The target is a ribosomal protein eL8/eL30/eS12/Gadd45 domain-containing protein from Lactobacillales, possibly just one domain of it: MSKYVKYLQLMGLAQRAGKLLSGTEGVMKALRSGQVRLVIAAEDLSESARRNLEAKCQQANVAFMQLATSEEISQALGKKRSVLALTDQGFAKSFLKSKGHTTMQ
The starting binder is a nanobody, numbered sequentially along its chain: QVQLVESGGGLVQAGGSLRLSCAASGSSQGFPIFGWYRQAPGKQREVVATSRSTGSTDYADSVKGRFTISRDNDKNTVDLQMNNLKPEDTADYYCRAEAIFDDLVRLYYWGQGTQVTVSS

The predicted pose of the binder on its target:
């Protein structure tokens, strides 16, 4: 049982609700158009891929989060993916859990 | 939402000093890693200095002995004291923070940047 199970379940829910985009190219396009509320990437991305994605998120003022392996994310989404974006603020808030982040403005 | 705001940039002559400051605002539980990065025109962004909550610090070779990073966990600030500045230090300087939540999740925060120009 993955230690990321609640996050992986939220990914599935967001995808079924039509509130999740996946795949690096699609996420980059959505970042440029201002549709994205949160980017999530696999923890096993290469360092260069992580840096590039992080830079694009910074340019767009979008939060960037890493959790789970590419394999775990792919199983949750039903297709081979390592990068995804949430387009709904409600789902984005659900992922941004911590004492500091549960009071996000 | 956490935001990072840099200050202290400006124009300075070679050999001079500047102190950059970065303040984290919003709700947070702290930041295990704070750091300063820079990007010169036409170059890739590079790490300048990092400060870990464990007390360890790391510096780029090009700034060792001239720059000092320090943090204040009560104020959630990280400062970069830059001494003996050189024209090659001219860049946009960015504050970056990395946090780990639920022991599992990494989040990355960036400031908007502050310009440092070092003239000959």
């Amino acid at each position: 049982m993955s230690k990321y199970v609640k996050y992986l379940q939220l990914m599935g829910l967001a995808q079924r609700a039509g509130k999740l985009l996946s795949g690096t190219e699609g996420v980059m396009k959505a970042l440029r158009s201002g549709q994205v509320r949160l980017v999530i990437a696999a923890e096993d991305l290469s360092e260069s891929a992580r840096r590039n994605l992080e830079a694009k998120c910074q340019q767009a003022n979008v939060a960037f989060m890493q959790l789970a392996t590419s394999e775990e994310i792919s199983q949750a989404l039903g297709k081979k993916r390592s990068v995804l974006a949430l387009t709904d603020q409600g789902f984005a808030k659900s992922f941004l859990k911590s004492k500091g982040h549960t009071t996000m403005q | 939402q956490v935001q990072l705001v840099e200050s202290g940039g400006g124009l300075v002559q070679a050999g001079g000093s500047l102190r950059l400051s970065c303040a984290a605002s919003g709700s947070s539980q702290g930041f295990p890693i704070f750091g300063w990065y820079r990007q010169a025109p036409g170059k890739q962004r590079e790490v300048v200095a990092t400060s870990r909550s464990t007390g360890s610090t790391d510096y780029a070779d090009s700034v060792k002995g001239r720059f000092t990073i320090s943090r204040d966990n009560d104020k959630n600030t990280v400062d970069l004291q830059m001494n003996n500045l050189k024209p090659e230090d001219t860049a946009d300087y960015y504050c970056r923070a990395e946090a780990i939540f639920d022991d599992l999740v990494r989040l990355y925060y960036w400031g908007q940047g502050t310009q440092v120009t070092v003239s000959s």
Every structure and every binding outcome here is computed, read from how a structure prediction model scores the interface, and none is measured.

The first candidate changes two CDR3 residues of the parent, the best design so far: R96M and Y108N. The binder's R96 forms a salt bridge with the target's E54, though it also sits near the like-charged R50. Y108 packs on E54, F64 and Q66, and hydrogen-bonds to F64 (backbone to backbone) and Q66. Is it correct to say that the R96M, Y108N variant is predicted to outperform the parent?

Prediction: Incorrect; it underperforms by a wide margin, and the parent stays. The model finds no placement it trusts, so there are no new contacts to read. Losing the charge that pairs with E54 may contribute, but the two substitutions can't be separated.

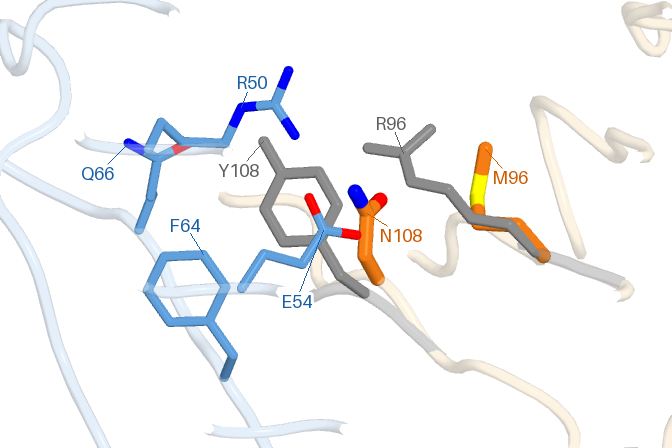
R96M and Y108N, laid onto the parent's pose, with the old side chains in gray, the new ones in orange and target residues R50, E54, F64 and Q66 in blue. In every panel, a dashed line is a polar contact in that particular model; the text counts only contacts that most of the models share.

The next candidate combines Q29Y in CDR1 with D102V and Y108T in CDR3. In the parent, Q29 only grazes the target's G100, D102 hydrogen-bonds to Y7, and Y108 makes the contacts just described. What's the predicted binding verdict on Q29Y, D102V, Y108T?

Prediction: Unfavorable; much weaker binding, so the parent is kept. Again the pose can't be trusted. Valine can't replace the side-chain hydrogen bonding of aspartate, and threonine is far smaller than tyrosine; either could matter, and the trial doesn't say which.

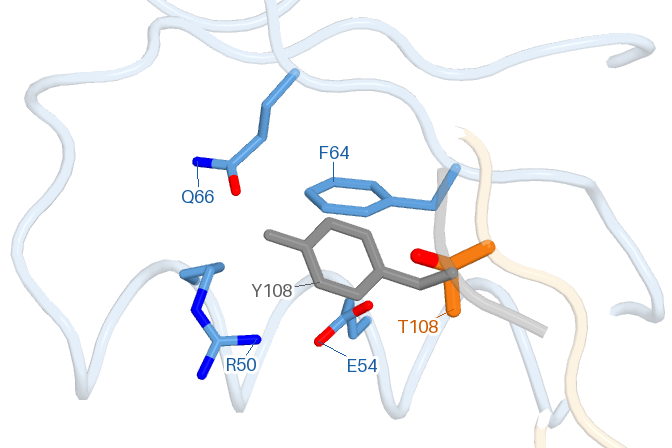
Y108T beside target residues R50, E54, F64 and Q66.

Now a single substitution, D102W, swaps a small acid for a large aromatic ring. The binder's D102 holds its hydrogen bond to the target's Y7. True or false: the D102W variant is predicted to bind less tightly than the parent does?

Prediction: False; binding is roughly equal, and the parent stays. W102 packs on the target's K99 instead, while L104 gains a backbone hydrogen bond to Y4. These new contacts plausibly offset the lost one.

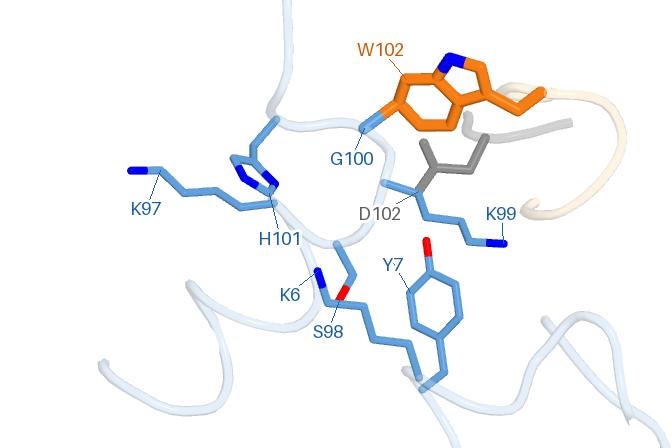
D102W beside target residues K6, Y7, K97, S98, K99, G100 and H101.

Another single substitution, L107D, puts a negative charge where the binder's L107 packs on the target's M65. Is the binder predicted to bind better or worse after L107D?

Prediction: Worse, by a large margin; the parent is unchanged. No reliable pose emerges. A charged side chain is probably a poor partner for the greasy M65.

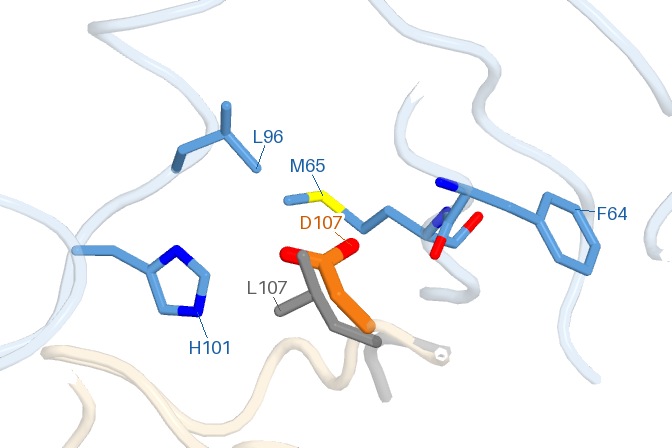
L107D, laid onto the parent's pose, near target residues F64, M65, L96 and H101.

L104G strips away a whole side chain. The binder's L104, in CDR3, packs on the target's K3 and Y4. Is it correct to say that the L104G variant is predicted to outperform the parent?

Prediction: Correct; it outperforms the parent by a wide margin and becomes the new parent. G104 only brushes K3, Y4 and Q66, but the pose shifts. F101 and L107 now pack on K99, and the hydrogen bond to Y7 passes from D102 to D103. Perhaps the smaller residue lets the rest of the loop settle more favorably.

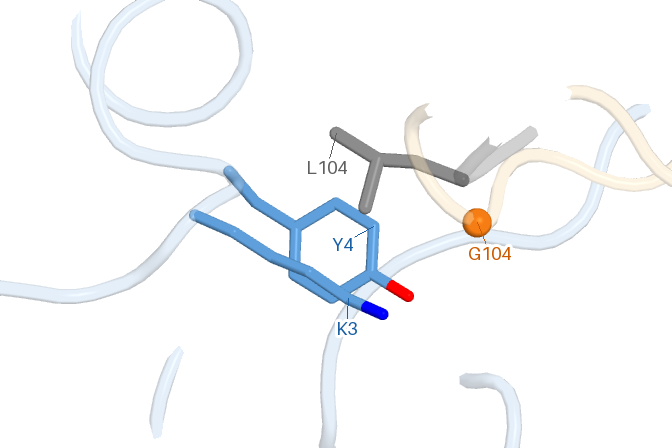
L104G beside target residues K3 and Y4.

Three CDR3 substitutions come next: R96G, R106L and Y108L. In the new parent, R96 keeps its salt bridge with the target's E54 and its proximity to R50. R106 pairs backbone to backbone with Q66, while Y108 packs on R50, E54, F64 and Q66 and hydrogen-bonds to Q66. What's the predicted verdict on R96G, R106L, Y108L?

Prediction: Unfavorable; far weaker binding, and the parent stays. The model can't place this candidate dependably. Glycine can't supply R96's charge, a likely handicap, but the blame can't be divided among three changes.

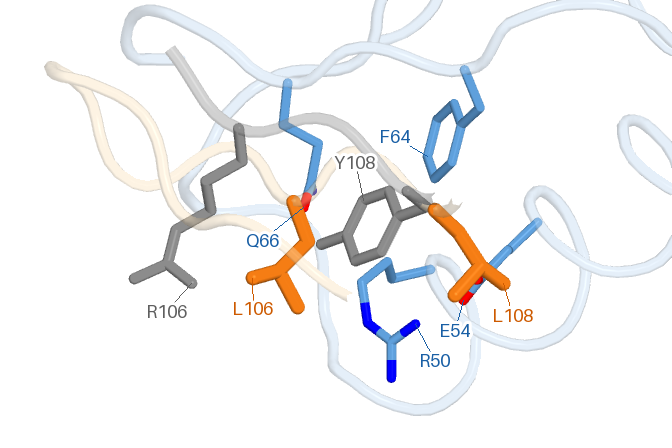
R106L and Y108L, laid onto the parent's pose, near target residues R50, E54, F64 and Q66.

The following candidate joins S27T and Q29V in CDR1 to Y108V in CDR3. Neither S27 nor Q29 has a steady target contact in the parent; Y108 has the packing and hydrogen bond just listed. True or false: the S27T, Q29V, Y108V variant is predicted to bind less tightly than the parent does?

Prediction: False; it binds more tightly, and all three substitutions carry forward. V29 now packs on the target's T103 and M104. V108 packs on E54 and F64 and pairs with F64 through the backbone, while T27 still touches nothing steadily. The pose shifts too, with Y94 packing on Q58, F101 on M104 and R106 on Q66. Valine's nonpolar side chain suits M104, though the gain belongs to the trio.

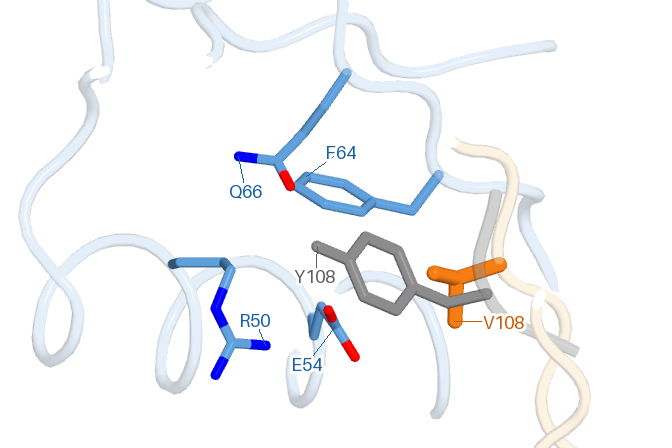
Y108V beside target residues R50, E54, F64 and Q66.

Next come V29Y, I100R and L107N. In the parent, V29 packs on the target's T103 and M104, I100 pairs backbone to backbone with Q105, and L107 packs on M65 and L96. Is the binder predicted to bind better or worse after V29Y, I100R, L107N?

Prediction: Worse, and by a lot; the parent holds. The model commits to no pose. Polar asparagine is probably a weak substitute for leucine against M65 and L96, but the other two changes may also contribute.

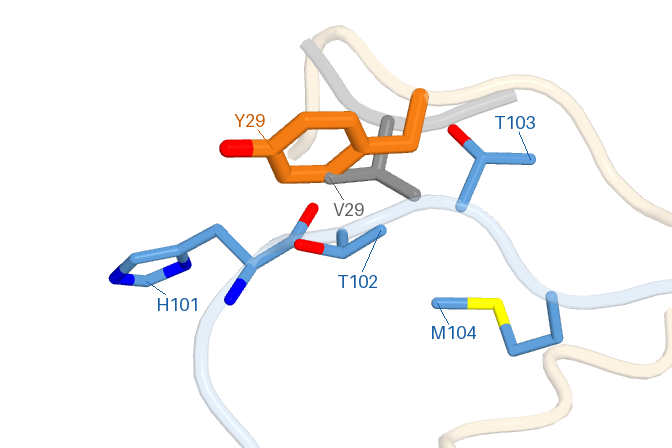
V29Y, laid onto the parent's pose, near target residues H101, T102, T103 and M104.

This candidate carries V29T, F101L and R106K. V29 still packs on T103 and M104, F101 packs on K99 and M104, and R106 pairs with Q66 through the backbone and packs on it. Is it correct to say that the V29T, F101L, R106K variant is predicted to outperform the parent?

Prediction: Incorrect; it falls far short, and the parent stays. T29 and L101 make only light contacts. K106 keeps the backbone pairing and adds a hydrogen bond to Q66, but it also comes near the like-charged R50. Y109's packing on A63 and Q112's hydrogen bond to Q58 disappear. The weaker packing at 29 and 101 may explain part of the drop.

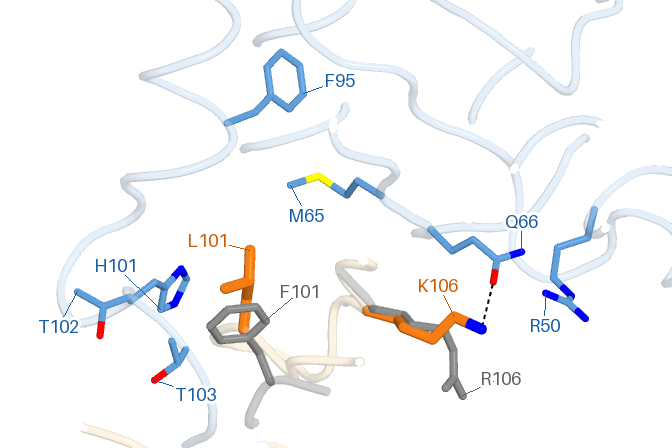
F101L and R106K beside target residues R50, M65, Q66, F95, H101, T102 and T103.

Two CDR3 positions now take larger side chains: F101W and V108I. The binder's F101 packs on the target's K99 and M104; V108 packs on E54 and F64 and pairs with F64's backbone. What's the predicted verdict on F101W, V108I?

Prediction: Unfavorable; much weaker binding, with no change of parent. Yet W101 packs on M65, L96, K99 and H101, and I108 keeps every contact V108 had. Only R106's packing on Q66 is lost. The contacts don't account for so large a drop.

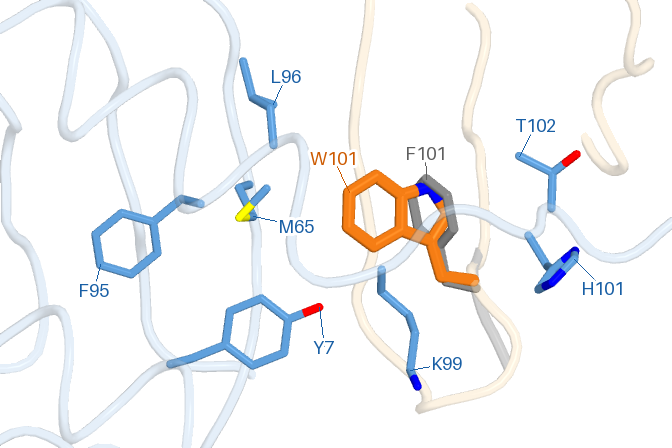
F101W beside target residues Y7, M65, F95, L96, K99, H101 and T102.

R106P tests one position alone. The binder's R106 pairs backbone to backbone with the target's Q66 and packs on it. True or false: the R106P variant is predicted to bind less tightly than the parent does?

Prediction: True; it binds far less tightly, and the parent stays. No dependable pose is found. Proline generally disrupts backbone pairing, which is the likely problem here.

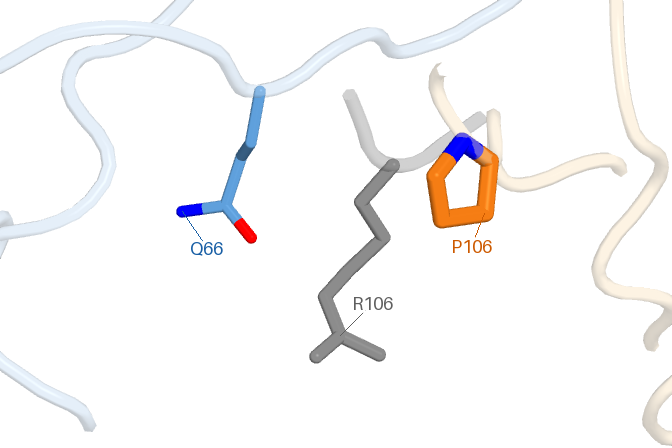
R106P, laid onto the parent's pose, near target residue Q66.

Back in CDR1, a candidate combines S28N with G30R. S28 has no steady target contact, while G30 makes a backbone hydrogen bond to the target's T103. Is the binder predicted to bind better or worse after S28N, G30R?

Prediction: Better; both substitutions enter the new parent. Neither N28 nor R30 touches the target steadily, and G30's hydrogen bond is gone. The pose shifts: G104 gains a backbone hydrogen bond to Y4, and Y109 gains one to K99's backbone. Some packing by Y94, F101 and R106 is lost. Any benefit from the new side chains is therefore indirect, and its cause remains unclear.

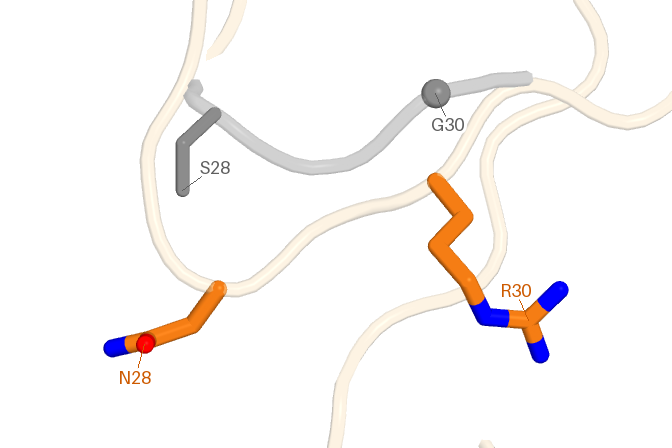
S28N and G30R, with the old binder laid onto the new pose; no target residue is close enough to be drawn.

L107I exchanges one nonpolar side chain for another of the same size. The binder's L107 packs on the target's M65, L96 and K99. Is it correct to say that the L107I variant is predicted to outperform the parent?

Prediction: Incorrect; performance is on par, so the parent is retained. I107 still packs on M65 and K99 but not L96. Similar size and greasiness probably explain the tolerance.

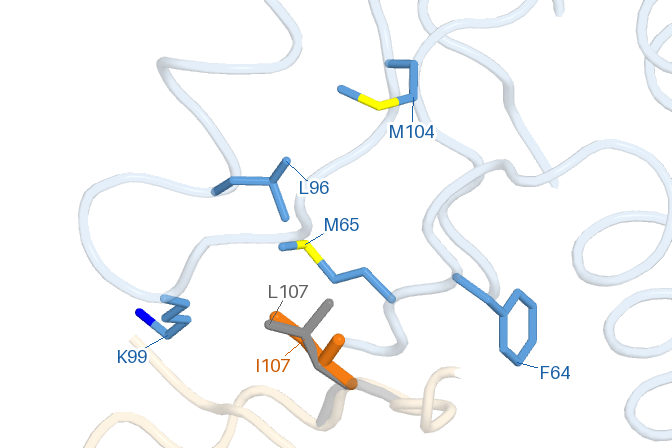
L107I beside target residues F64, M65, L96, K99 and M104.

G104V restores a side chain at position 104, where the binder's glycine makes a backbone hydrogen bond to the target's Y4. What's the predicted verdict on G104V?

Prediction: Unfavorable; far weaker binding, and the parent stays. V104 packs on K3 and Y4, but the bond to Y4 is lost. So are R45's hydrogen bond to Q58 and D103's links to Y7 and K99. The added bulk probably costs more than its packing returns.

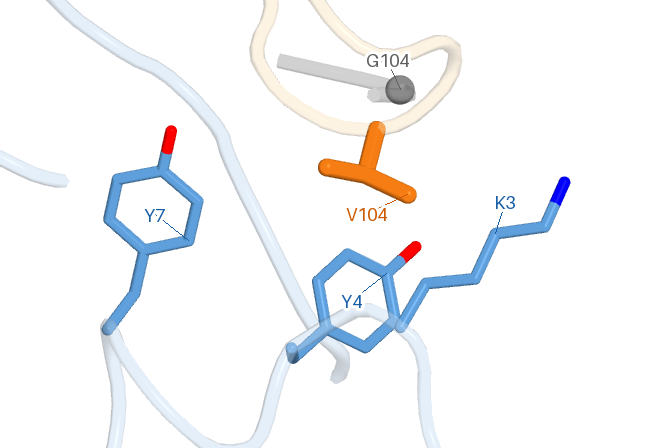
G104V beside target residues K3, Y4 and Y7.

Two charges arrive together in L107E, Y109R. L107 packs on M65, L96 and K99, and Y109's side chain hydrogen-bonds to K99's backbone. True or false: the L107E, Y109R variant is predicted to bind less tightly than the parent does?

Prediction: True; it binds far less tightly, leaving the parent in place. E107 keeps only K99, R109 has no steady contact, and the pose shifts. D103 loses its salt bridge with K99 despite gaining other contacts nearby. A charged residue at 107 likely gives up the nonpolar packing on M65 and L96.

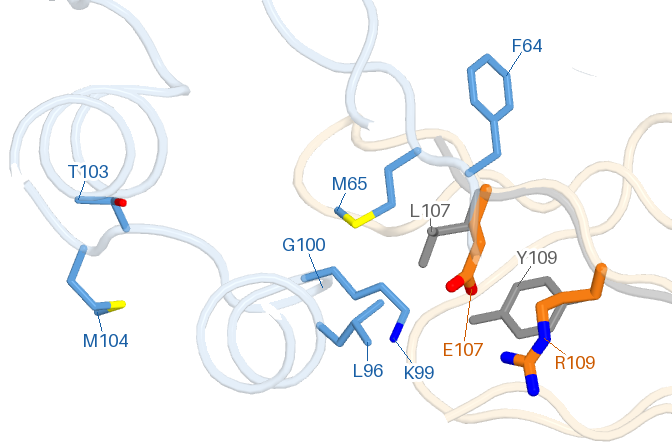
L107E and Y109R beside target residues F64, M65, L96, K99, G100, T103 and M104.

Y109G removes the side chain that hydrogen-bonds to K99's backbone. Is the binder predicted to bind better or worse after Y109G?

Prediction: Worse, plainly though not drastically; the parent remains. G109 merely grazes M104. The pose shifts, R45 trades its contacts with Q58 for a hydrogen bond to N61, and Q1 pairs with K99's backbone. Glycine has no side chain to replace tyrosine's hydrogen bond, a probable cause.

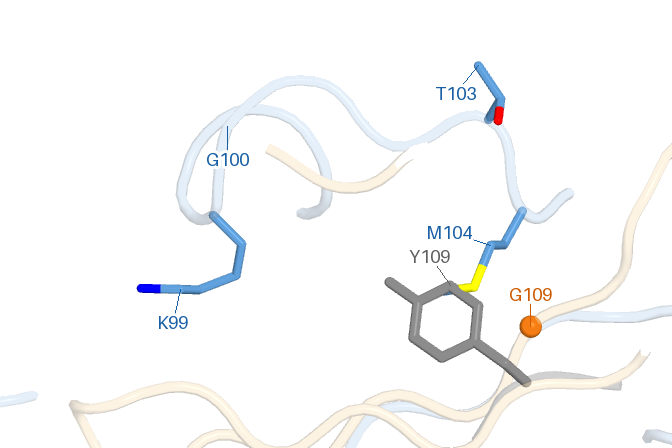
Y109G beside target residues K99, G100, T103 and M104.

The last candidate pairs G104Q with L107K. G104 offers its backbone hydrogen bond to Y4, and L107 its packing on M65, L96 and K99. Is it correct to say that the G104Q, L107K variant is predicted to outperform the parent?

Prediction: Incorrect; it does far worse, and the parent stands. The model settles on no trustworthy pose. Lysine at 107 would bring a positive charge near the target's K99, a likely drawback, but G104Q may share the blame.

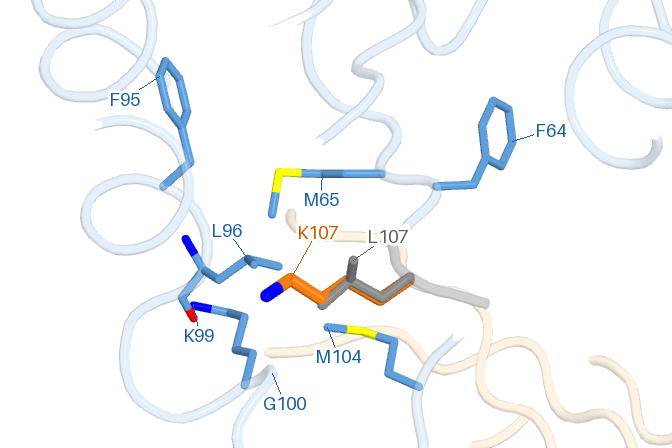
L107K, laid onto the parent's pose, near target residues F64, M65, F95, L96, K99, G100 and M104.

The overall best is therefore the S28N, G30R candidate, which also carries L104G, S27T, Q29V and Y108V. It is predicted to bind far more strongly than the start: QVQLVESGGGLVQAGGSLRLSCAASGTNVRFPIFGWYRQAPGKQREVVATSRSTGSTDYADSVKGRFTISRDNDKNTVDLQMNNLKPEDTADYYCRAEAIFDDGVRLVYWGQGTQVTVSS

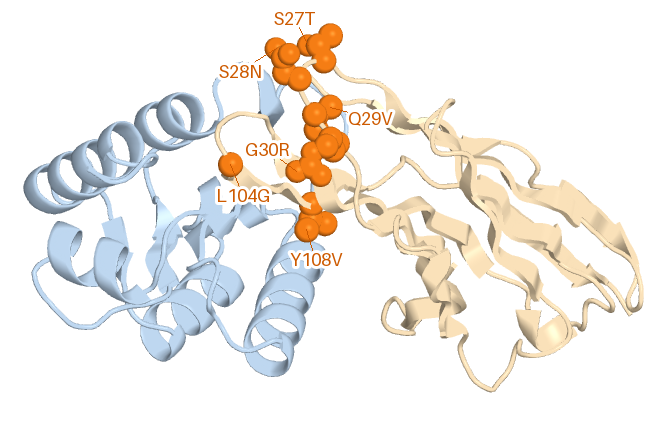
The whole final complex, with the target in pale blue, the binder in pale orange and the side chains that differ from the start as orange spheres.

What does this target want from a binder? The predictions favor a CDR3 that lies against M65, Q66 and F64 and reaches Y4, Y7 and K99. Position 107 needs a nonpolar side chain: leucine and isoleucine score alike, aspartate alone fails badly, and asparagine, glutamate and lysine all appear in failing combinations. Position 104 favors glycine, since leucine and valine each score far worse in direct comparisons.

Position 106 should preserve the backbone pairing with Q66, so avoid proline; arginine is the safest choice seen. Tyrosine at 109 is worth keeping for its hydrogen bond to K99's backbone. Arginine at 96 pairs with E54, and both candidates that remove it fail, though always alongside other changes. D103, never varied, links to Y7 and K99 in the final model, which suggests keeping its negative charge.

Other lessons are looser. Valine at 108 belongs to a successful trio, but leucine and isoleucine there appear in failures, so being nonpolar is no guarantee. Phenylalanine at 101 is the cautious choice, as leucine and tryptophan appear only in failing combinations. The CDR1 changes help as groups, and no single one has earned the credit.